Side-chain substitutions in a minibinder against a Massilia PEP-CTERM protein

The starting design is a 63-residue minibinder built from strands and helices, and it has no reliably predicted position on its target, a PEP-CTERM protein-sorting domain-containing protein from Massilia. All structures and effects on binding described here are computational judgements of modelled complexes, not measurements.

Target sequence: MFKKTLLALALMSSALSASSAEQAYDWSYKGFAVADTGAFDAAKEIHGRFVVDDMNGDGVFSQPEVRSFVHGGRDFTHCCDNFLSKFSYTPGGALDFTASATWYDSRNYGLVIMTGDSISLAVGWGDQGGMNSYNWLWSNQTTLTVSAVPEPQTWLMLGAGLLLTVGASRRRRKQAAS

Starting binder sequence: MKIKFAVGKLVNMYEALAYDADKHRIIAVFRGKTKDELLKKVKASDFTKEDIEKFKRLLEKLD

Predicted structure:
């Protein structure tokens, strides 16, 4: 029992270590000036999740280290309609990216997010019928929140600890009953 | 890559999109309070002289 339990914990730790190079973060930018009116919209928010692989350990994640970048149900690291053209993240500090997406829903839509500058939503872009655009601008009141997502290893260790506790309880109950 | 531009006027500014016409991909967004400011920003980017002249003609027709 004891050797098999230790082996199971070692195997779980080894499996988690093999995948531990990746870090996931939830991010949010909130509060923007509406470009057409100049009014500040404190409720306007963009948010998502990115996953980085710390390849060089220099305390800054760059675009080659990005494994996924999700916003609005789109992964901007996959080709063709979605595109992440710039990325830099310093933990505890700045998150900078440029992300664009296009789609068709009765008209051509385009979304471009340039951190520190603007969120641009274009409708009807291209040669036919002209373009309408809706814009939110970064201001000095725009706030960034980035939170590390807990690693699955934490849940596995809690589960292993619970299993060990249940096993010890069975041994105590059996001894008490005998 | 075939670059084209779309231009529009907002209430308080001008906006331009540069896009890859073959792939229908937006590659850049520019804004300026005036046409001159917008043009300066587009000129500061890595576009050919021919493409910048096409942009100027589109911008002149706006308003």
């Amino acid at each position: 029992m004891f050797k098999k339990t230790l082996l199971a914990l070692a195997l779980m730790s080894s499996a988690l270590s093999a995948s531990s190079a990746e870090q996931a973060y939830d991010w949010s930018y909130k509060g923007f000036a509406v470009a057409d009116t100049g009014a500040f919209d404190a409720a306007k928010e963009i948010h998502g999740r990115f996953v980085v692989d710390d390849m060089n350990g220099d305390g800054v994640f760059s675009q080659p280290e990005v494994r996924s970048f999700v916003h609005g149900g789109r992964d901007f690291t996959h080709c063709c309609d979605n595109f992440l053209s710039k990325f830099s993240y310093t933990p505890g500090g700045a998150l900078d990216f440029t992300a664009s997406a296009t789609w068709y829903d009765s008209r051509n839509y385009g979304l471009v997010i340039m951190t520190g500058d603007s969120i641009s939503l274009a409708v009807g872009w291209g040669d036919q019928g002209g373009m309408n655009s809706y814009n939110w601008l970064w201001s000095n009141q725009t706030t960034l929140t980035v939170s590390a997502v807990p690693e699955p290893q934490t849940w596995l260790m809690l589960g292993a600890g619970l299993l060990l506790t249940v096993g010890a309880s069975r041994r105590r109950r059996k001894q008490a009953a005998s | 890559m075939k670059i084209k531009f779309a231009v529009g006027k907002l209430v308080n500014m001008y906006e331009a999109l540069a896009y890859d016409a073959d792939k229908h991909r937006i590659i850049a967004v520019f804004r300026g309070k005036t046409k001159d400011e917008l043009l300066k920003k587009v000129k500061a980017s890595d576009f050919t002289k021919e493409d910048i002249e096409k942009f100027k003609r589109l911008l002149e027709k706006l308003d």

Each design adds substitutions to the best design so far, initially the starting sequence. Substituted residues always belong to the binder, and their contact partners to the target.

1. Leu10Phe/Asn12Glu places an aromatic ring and a negative charge in a binder loop, where neither original residue has a defined partner. Set against the starting design, the variant is a weaker predicted binder. It has no dependable pose either, so contacts cannot explain the decline.

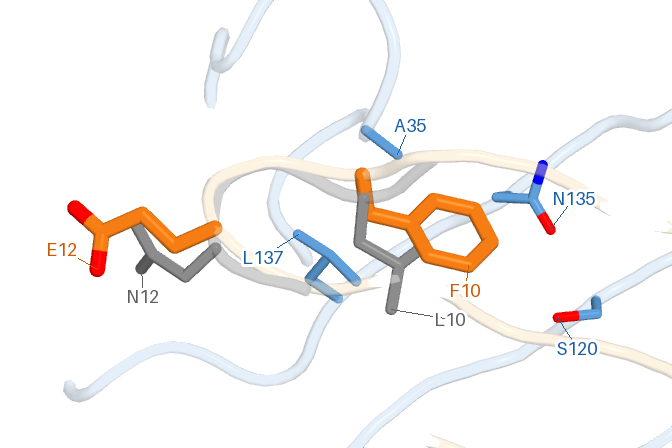
Leu10Phe/Asn12Glu near target Ala35, Ser120, Asn135 and Leu137, with the old binder laid onto the new pose, old side chains in gray, new ones in orange and target residues in blue. Throughout, dashed lines are the polar contacts of just the one model drawn; the text goes by what most predictions agree on, which may be fewer bonds.

2. Tyr19Gly/Arg25Leu removes a ring from the binder's second strand and a charge from its third, both without established contacts. Grafting the pair onto the starting design loosens its predicted grip. Placement remains uncertain; glycine often destabilizes strands, but that explanation is untested here.

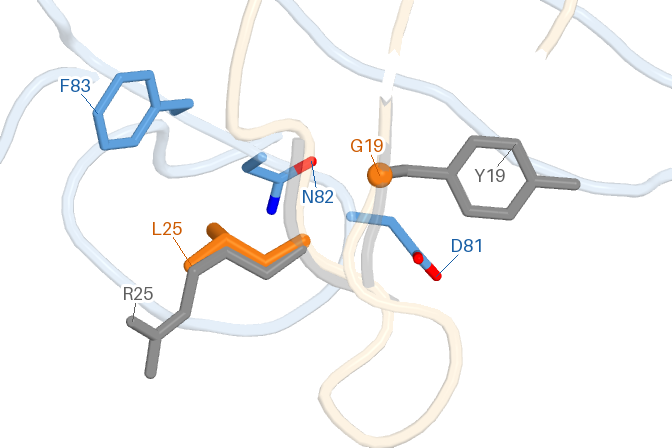
Tyr19Gly/Arg25Leu near target Asp81, Asn82 and Phe83, with the old binder laid onto the new pose.

3. Tyr19Arg/Arg31Met adds a positive charge to the second strand and removes one from the third, again at positions with no known partners. For this variant, predicted binding probably deteriorates. No trustworthy interface emerges to suggest why, and the starting design is retained.

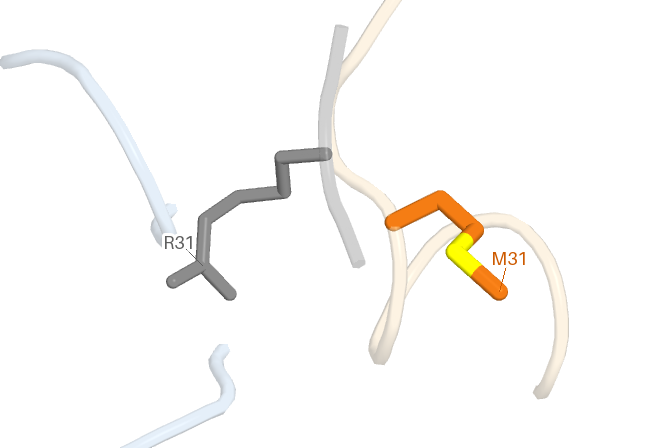
Arg31Met, with the old binder laid onto the new pose and no target residue near enough to draw.

4. Leu10Lys/His24Arg introduces positive charges into the loop and third strand, replacing residues without defined contacts. Relative to the starting design, it makes the predicted interaction much stronger, and both substitutions are carried forward. The binder now settles into a definite pose. Lys10 forms a salt bridge with target Asp36 and a hydrogen bond to the backbone of target Ser133, while the backbone of Arg24 bonds to target Thr102. Charge pairing unavailable to leucine plausibly helps position the loop, although the substitutions are not tested separately.

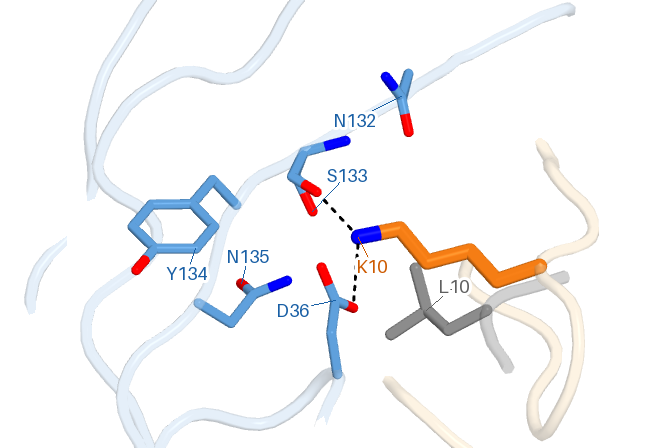
Leu10Lys among target Asp36, Asn132, Ser133, Tyr134 and Asn135.

5. Ile26Leu/Val29Ile reshapes hydrophobic residues of the third strand. Ile26 rests against target Ser100, Thr102, Gly110, Val112 and Trp125, its backbone bonded to Ser100, while Val29 touches target Val112 and Ser120. Set against design 4, the variant is a much weaker predicted binder. Ile29 keeps the same partners, but the pose shifts: the backbone of Leu26 bonds to Thr102 instead, and binder Val7 loses its backbone pairing with target Gly129 and Met131. Even conservative changes can apparently displace the binder.

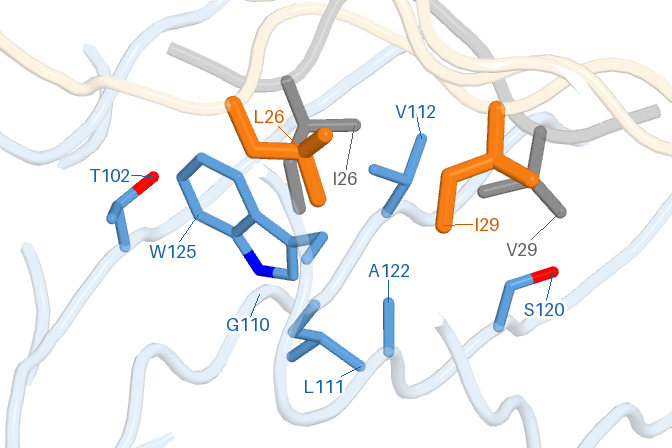
Ile26Leu/Val29Ile beside target Thr102, Gly110, Val112, Ser120 and Trp125.

6. Arg25Glu/Lys54Arg reverses the charge of a residue lying against target Phe83 and alters a helix residue with no lasting target contact. Grafting the pair onto design 4 leaves its predicted grip essentially unchanged, so design 4 stands. Glu25 still lies against Phe83, and Arg54 finds no steady partner. The ring probably meets the side chain's hydrocarbon stem, which would explain why either charge is accommodated.

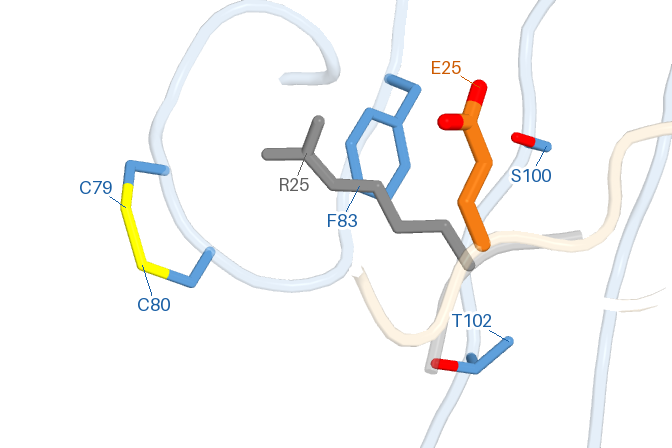
Arg25Glu near target Cys79, Cys80, Phe83, Ser100 and Thr102.

7. Ala6Leu/Arg25Leu enlarges a first-strand residue tucked against target Gly129 and Met131, and removes the charge beside target Phe83. For this variant, predicted binding probably deteriorates sharply relative to design 4. The defined pose disappears. Leucine may crowd the space where the first strand meets the target backbone, but either substitution could be responsible.

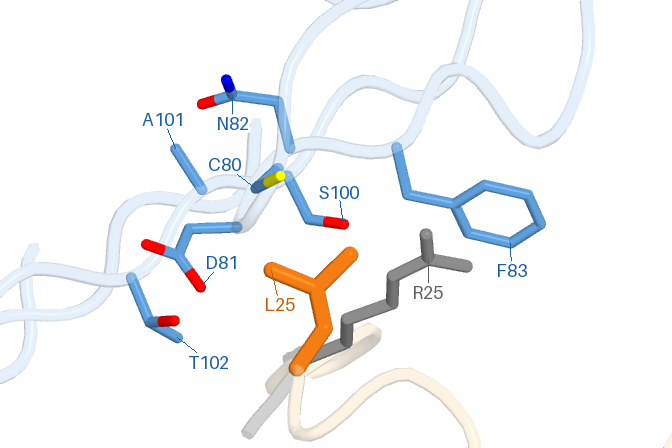
Arg25Leu near target Asp81, Phe83, Ser100 and Thr102.

8. Met13Tyr/Arg25Glu changes a loop residue that touches target Ala35 and again reverses the charge beside target Phe83. Relative to design 4, it makes the predicted interaction much stronger, and this becomes the best design so far. Tyr13 lies against target Ala35 and Asp36 and hydrogen-bonds to Asp36 and Asn135, while Glu25 keeps the Phe83 contact. Binder Lys10 gains a bond to target Asn132, and binder Glu15 replaces binder Arg31 in bonding to Asn135. A ring tipped with a hydroxyl seems suited to this partly polar patch, though Tyr13 is never tested without Glu25.

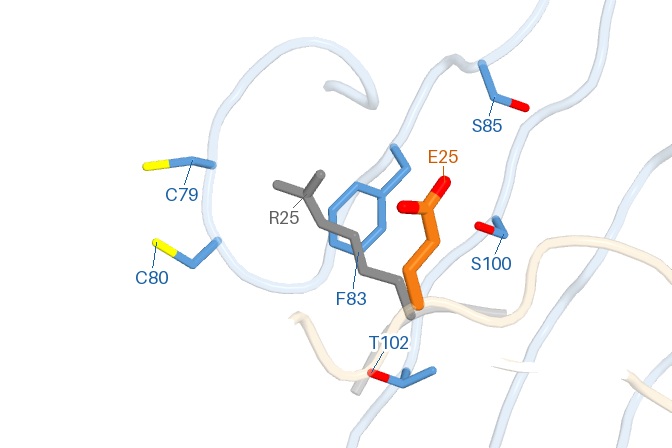
Arg25Glu near target Cys80, Phe83, Ser85, Ser100 and Thr102.

9. Glu25Phe/Arg31Phe makes both positions aromatic. Glu25 touches target Phe83, while Arg31 forms a salt bridge with target Asp117, bonds to Ser118 and lies along Asn135 and Leu137. Set against design 8, the variant is a weaker predicted binder. Both rings find surfaces to rest on, but Phe31 cannot reproduce arginine's polar bonds, and the salt bridges from binder Lys10 to target Asp36 and binder Arg24 to target Asp81 also vanish. Added hydrophobic contact seems a poor exchange for these charge pairs.

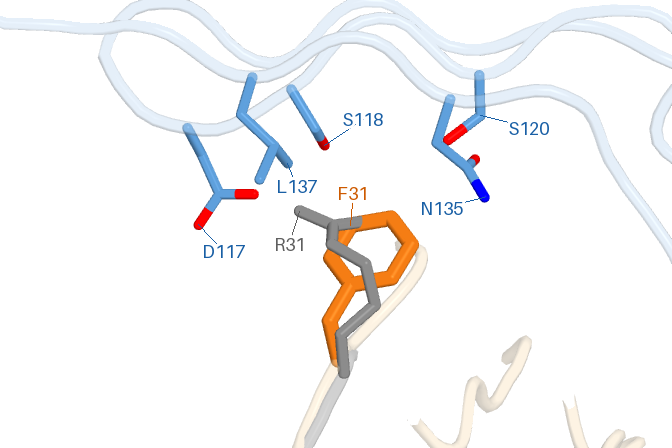
Arg31Phe beside target Asp117, Ser118, Ser120, Asn135 and Leu137.

10. Glu15Gln/Val29Ser neutralizes a second-strand residue that touches target Met131 and bonds to Ser133 and Asn135, and puts a hydroxyl where valine meets target Val112 and Ser120. Grafting the pair onto design 8 leaves its predicted grip about the same, and it is not adopted. Gln15 bonds to target Ser120, Ser133 and Asn135, and Ser29 also bonds to Ser120, while some backbone bonds lapse elsewhere. This neutral polar patch appears to need hydrogen-bonding partners more than a charge.

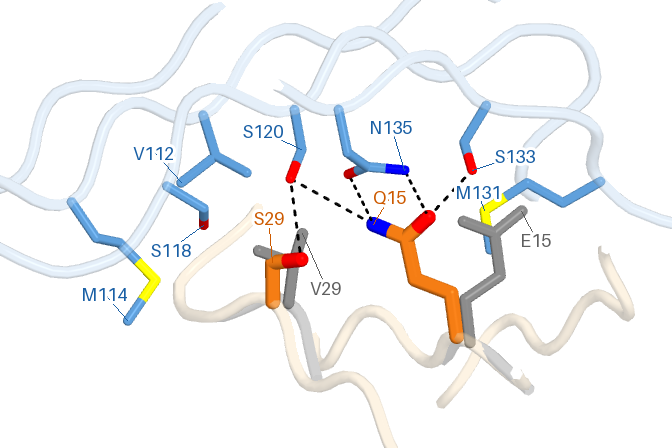
Glu15Gln/Val29Ser among target Val112, Ser120, Met131, Ser133 and Asn135.

11. Leu17Lys/Glu25Ala puts a charge in place of a second-strand leucine nestled against target Trp125 and Met131, and shortens the residue beside target Phe83. For this variant, predicted binding probably deteriorates greatly relative to design 8. Ala25 still reaches Phe83, but Lys17 touches target Ala122 and Met131 without meeting Trp125, and binder Val7 loses its backbone pairing. The cost of burying a charge on a hydrophobic patch is a likely contributor.

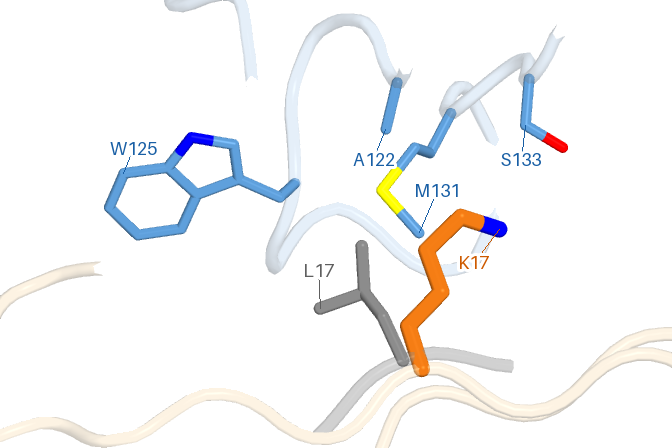
Leu17Lys beside target Ala122, Trp125, Met131 and Ser133.

12. Tyr19Leu/Arg31Glu replaces a ring resting on target Trp125 and reverses the charge paired with target Asp117. Relative to design 8, it makes the predicted interaction much weaker. The binder can no longer be placed reliably. In the former pose Glu31 would face another carboxylate, so repulsion may compound the loss of aromatic contact with Trp125.

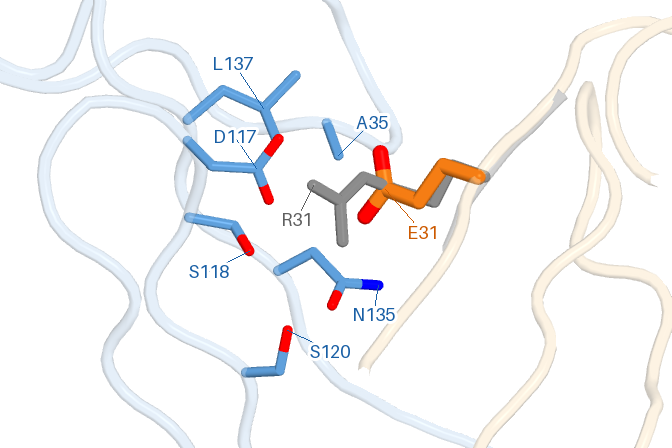
Arg31Glu near target Asp117, Ser118, Asn135 and Leu137, with the variant laid onto the earlier design's pose.

13. Ile26Leu/Val29Met alters the residue seated on target Thr102, Gly110, Val112 and Trp125, together with the valine touching target Val112 and Ser120. Set against design 8, the variant is a roughly equivalent predicted binder and is not kept. Leu26 preserves isoleucine's contacts, including the backbone bond to target Ser100, and Met29 touches target Ser120 and Met131. Leucine can therefore fit here; the decline in design 5 may reflect the stiffer, branched Ile29 or the different parent sequence.

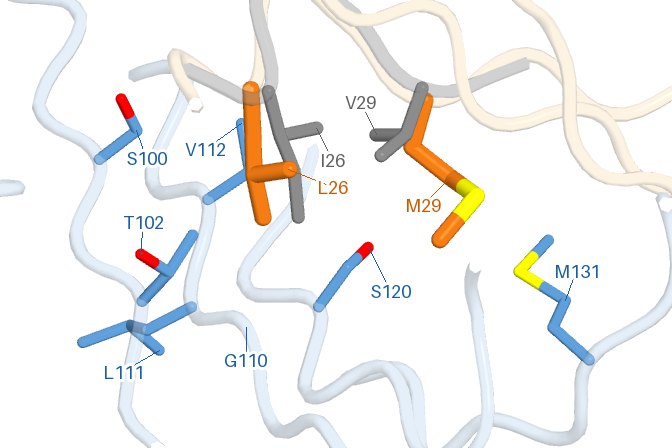
Ile26Leu/Val29Met among target Ser100, Thr102, Val112, Ser120 and Met131.

14. Val7Phe/Leu58Trp enlarges a first-strand residue whose backbone pairs with target Gly129 and Met131, and a helix residue touching Gly129. Grafting the pair onto design 8 loosens its predicted grip. Phe7 keeps the bond to Met131 but not to Gly129, and Trp58 contacts target Gln128 instead. The larger rings may prevent close approach to this glycine-rich target loop.

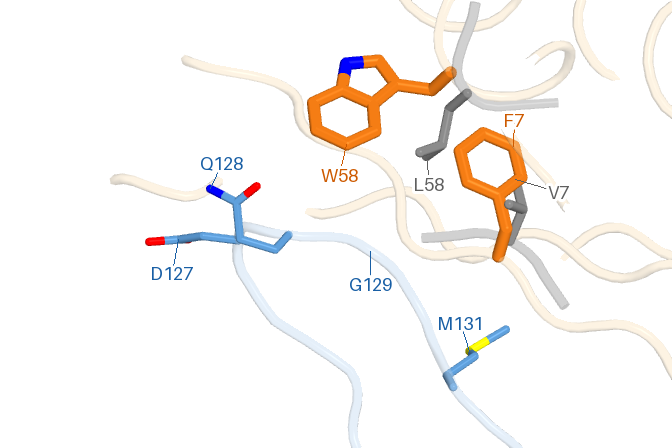
Val7Phe/Leu58Trp beside target Asp127, Gln128, Gly129 and Met131.

15. Ala6Met/Glu25Gly lengthens the residue against target Met131 and removes the side chain against target Phe83. For this variant, predicted binding probably deteriorates relative to design 8. Met6 reaches target Trp125, Gly25 only grazes target Thr102, and binder Val7 no longer pairs with the target backbone. Alongside design 7, this suggests limited room at position 6, although both designs also change position 25.

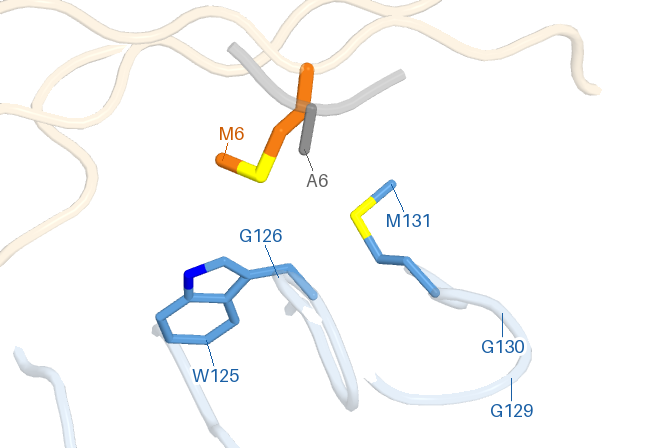
Ala6Met beside target Trp125, Gly126, Gly129, Gly130 and Met131.

16. Glu25Asp/Arg31Lys preserves both charges while shortening the side chains that meet target Phe83 and Asp117, respectively. Relative to design 8, it makes the predicted interaction weaker. Asp25 still touches Phe83 but sits near the like charge of target Asp81, which loses its salt bridge with binder Arg24. Lys31 bonds to target Ser118 and Ser120 without bridging to Asp117. Where a charge is placed appears to matter as well as its sign.

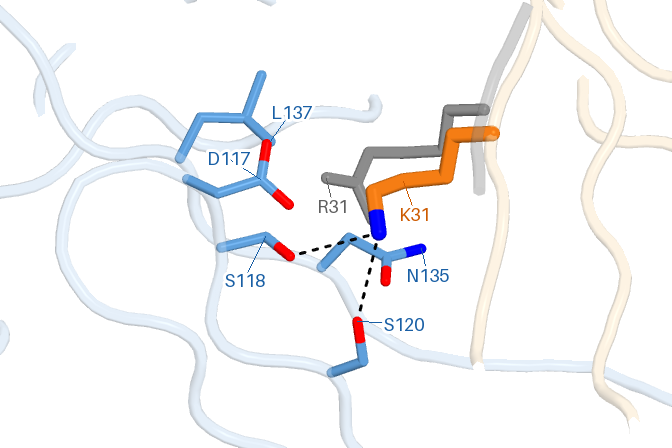
Arg31Lys beside target Asp117, Ser118, Ser120, Asn135 and Leu137.

17. Lys10Tyr/Ile26Leu replaces the lysine bonded to target Asp36, Asn132 and Ser133, and the isoleucine seated on target Thr102, Gly110, Val112 and Trp125. Set against design 8, the variant is a far weaker predicted binder. It has no dependable pose. Because Leu26 is tolerated on the same parent in design 13, losing the lysine's charge and hydrogen bonds is the likelier cause.

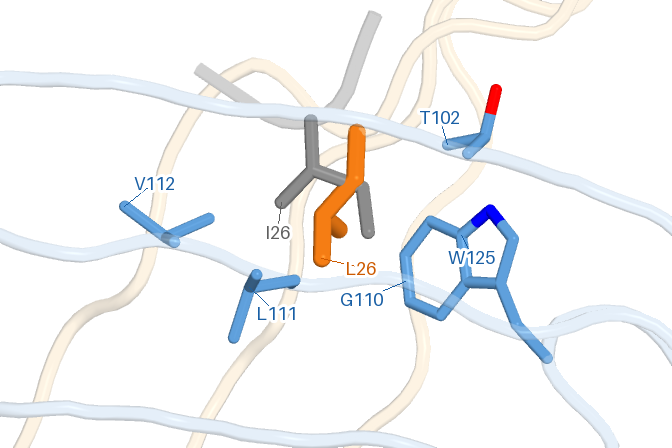
Ile26Leu near target Thr102, Gly110, Leu111, Val112 and Trp125.

18. Ala6Gly/Arg24His removes the methyl group touching target Met131 and restores histidine where arginine bridges to target Asp81 and bonds through its backbone to target Thr102. Grafting the pair onto design 8 leaves its predicted grip about unchanged, and it is not adopted. Gly6 brushes target Trp125, Gly129 and Met131, while His24 hydrogen-bonds to Asp81 and keeps the Thr102 bond. Binder Lys4 gains a salt bridge with target Asp127, which may offset any loss. Arginine thus seems replaceable at position 24 in this setting.

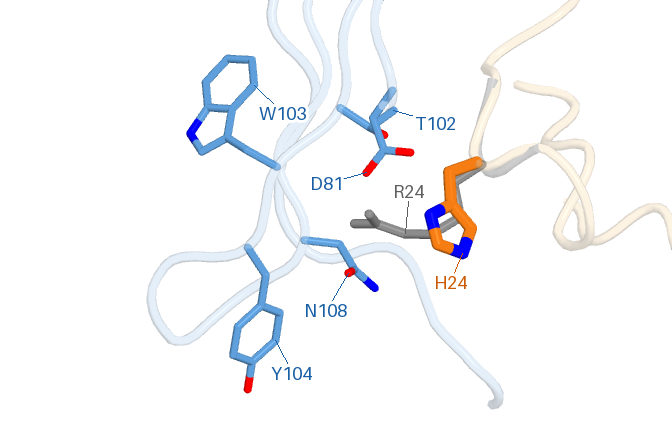
Arg24His near target Asp81, Thr102, Trp103, Tyr104 and Asn108.

The best design overall is design 8, carrying Leu10Lys/Met13Tyr/His24Arg/Arg25Glu. Its interface is modelled with confidence, and its predicted binding is far stronger than that of the starting design.

Final binder sequence: MKIKFAVGKKVNYYEALAYDADKREIIAVFRGKTKDELLKKVKASDFTKEDIEKFKRLLEKLD

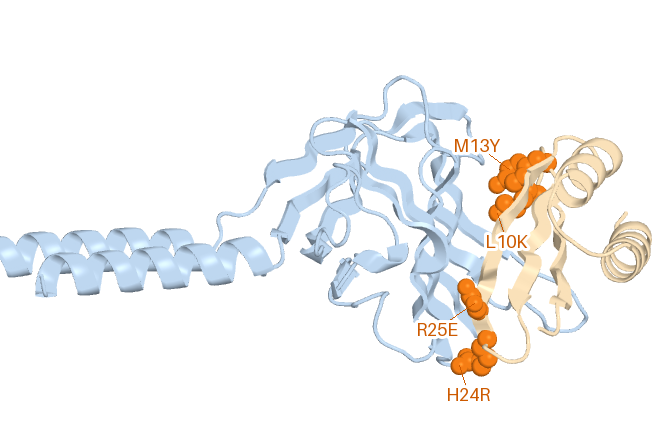
The whole final complex, with the target pale blue, the binder pale orange and side chains that differ from the start shown as orange spheres.

The predictions favor a hydrophobic core of contacts bordered by well-placed polar groups, with the caveat that every substitution was tested in a pair. In the core, binder Leu17, Tyr19 and isoleucine or leucine at position 26 cover target Trp125, Met131 and Val112. Around it, binder Lys10 pairs with target Asp36, binder Arg31 with target Asp117, and arginine or histidine at position 24 with target Asp81. Binder Tyr13 and glutamate or glutamine at position 15 supply hydrogen bonds around target Asn135. Position 25 suits a long side chain of either charge against target Phe83, and position 29 accepts valine, serine or methionine.

The predictions also favor alanine or glycine at binder position 6, with Val7 and Leu58 retained, so that the first strand can pair with target Gly129 and Met131. They disfavor added bulk beside that target loop, a charge at position 17, replacement of Lys10 or Arg31, and a short acidic side chain near target Asp81.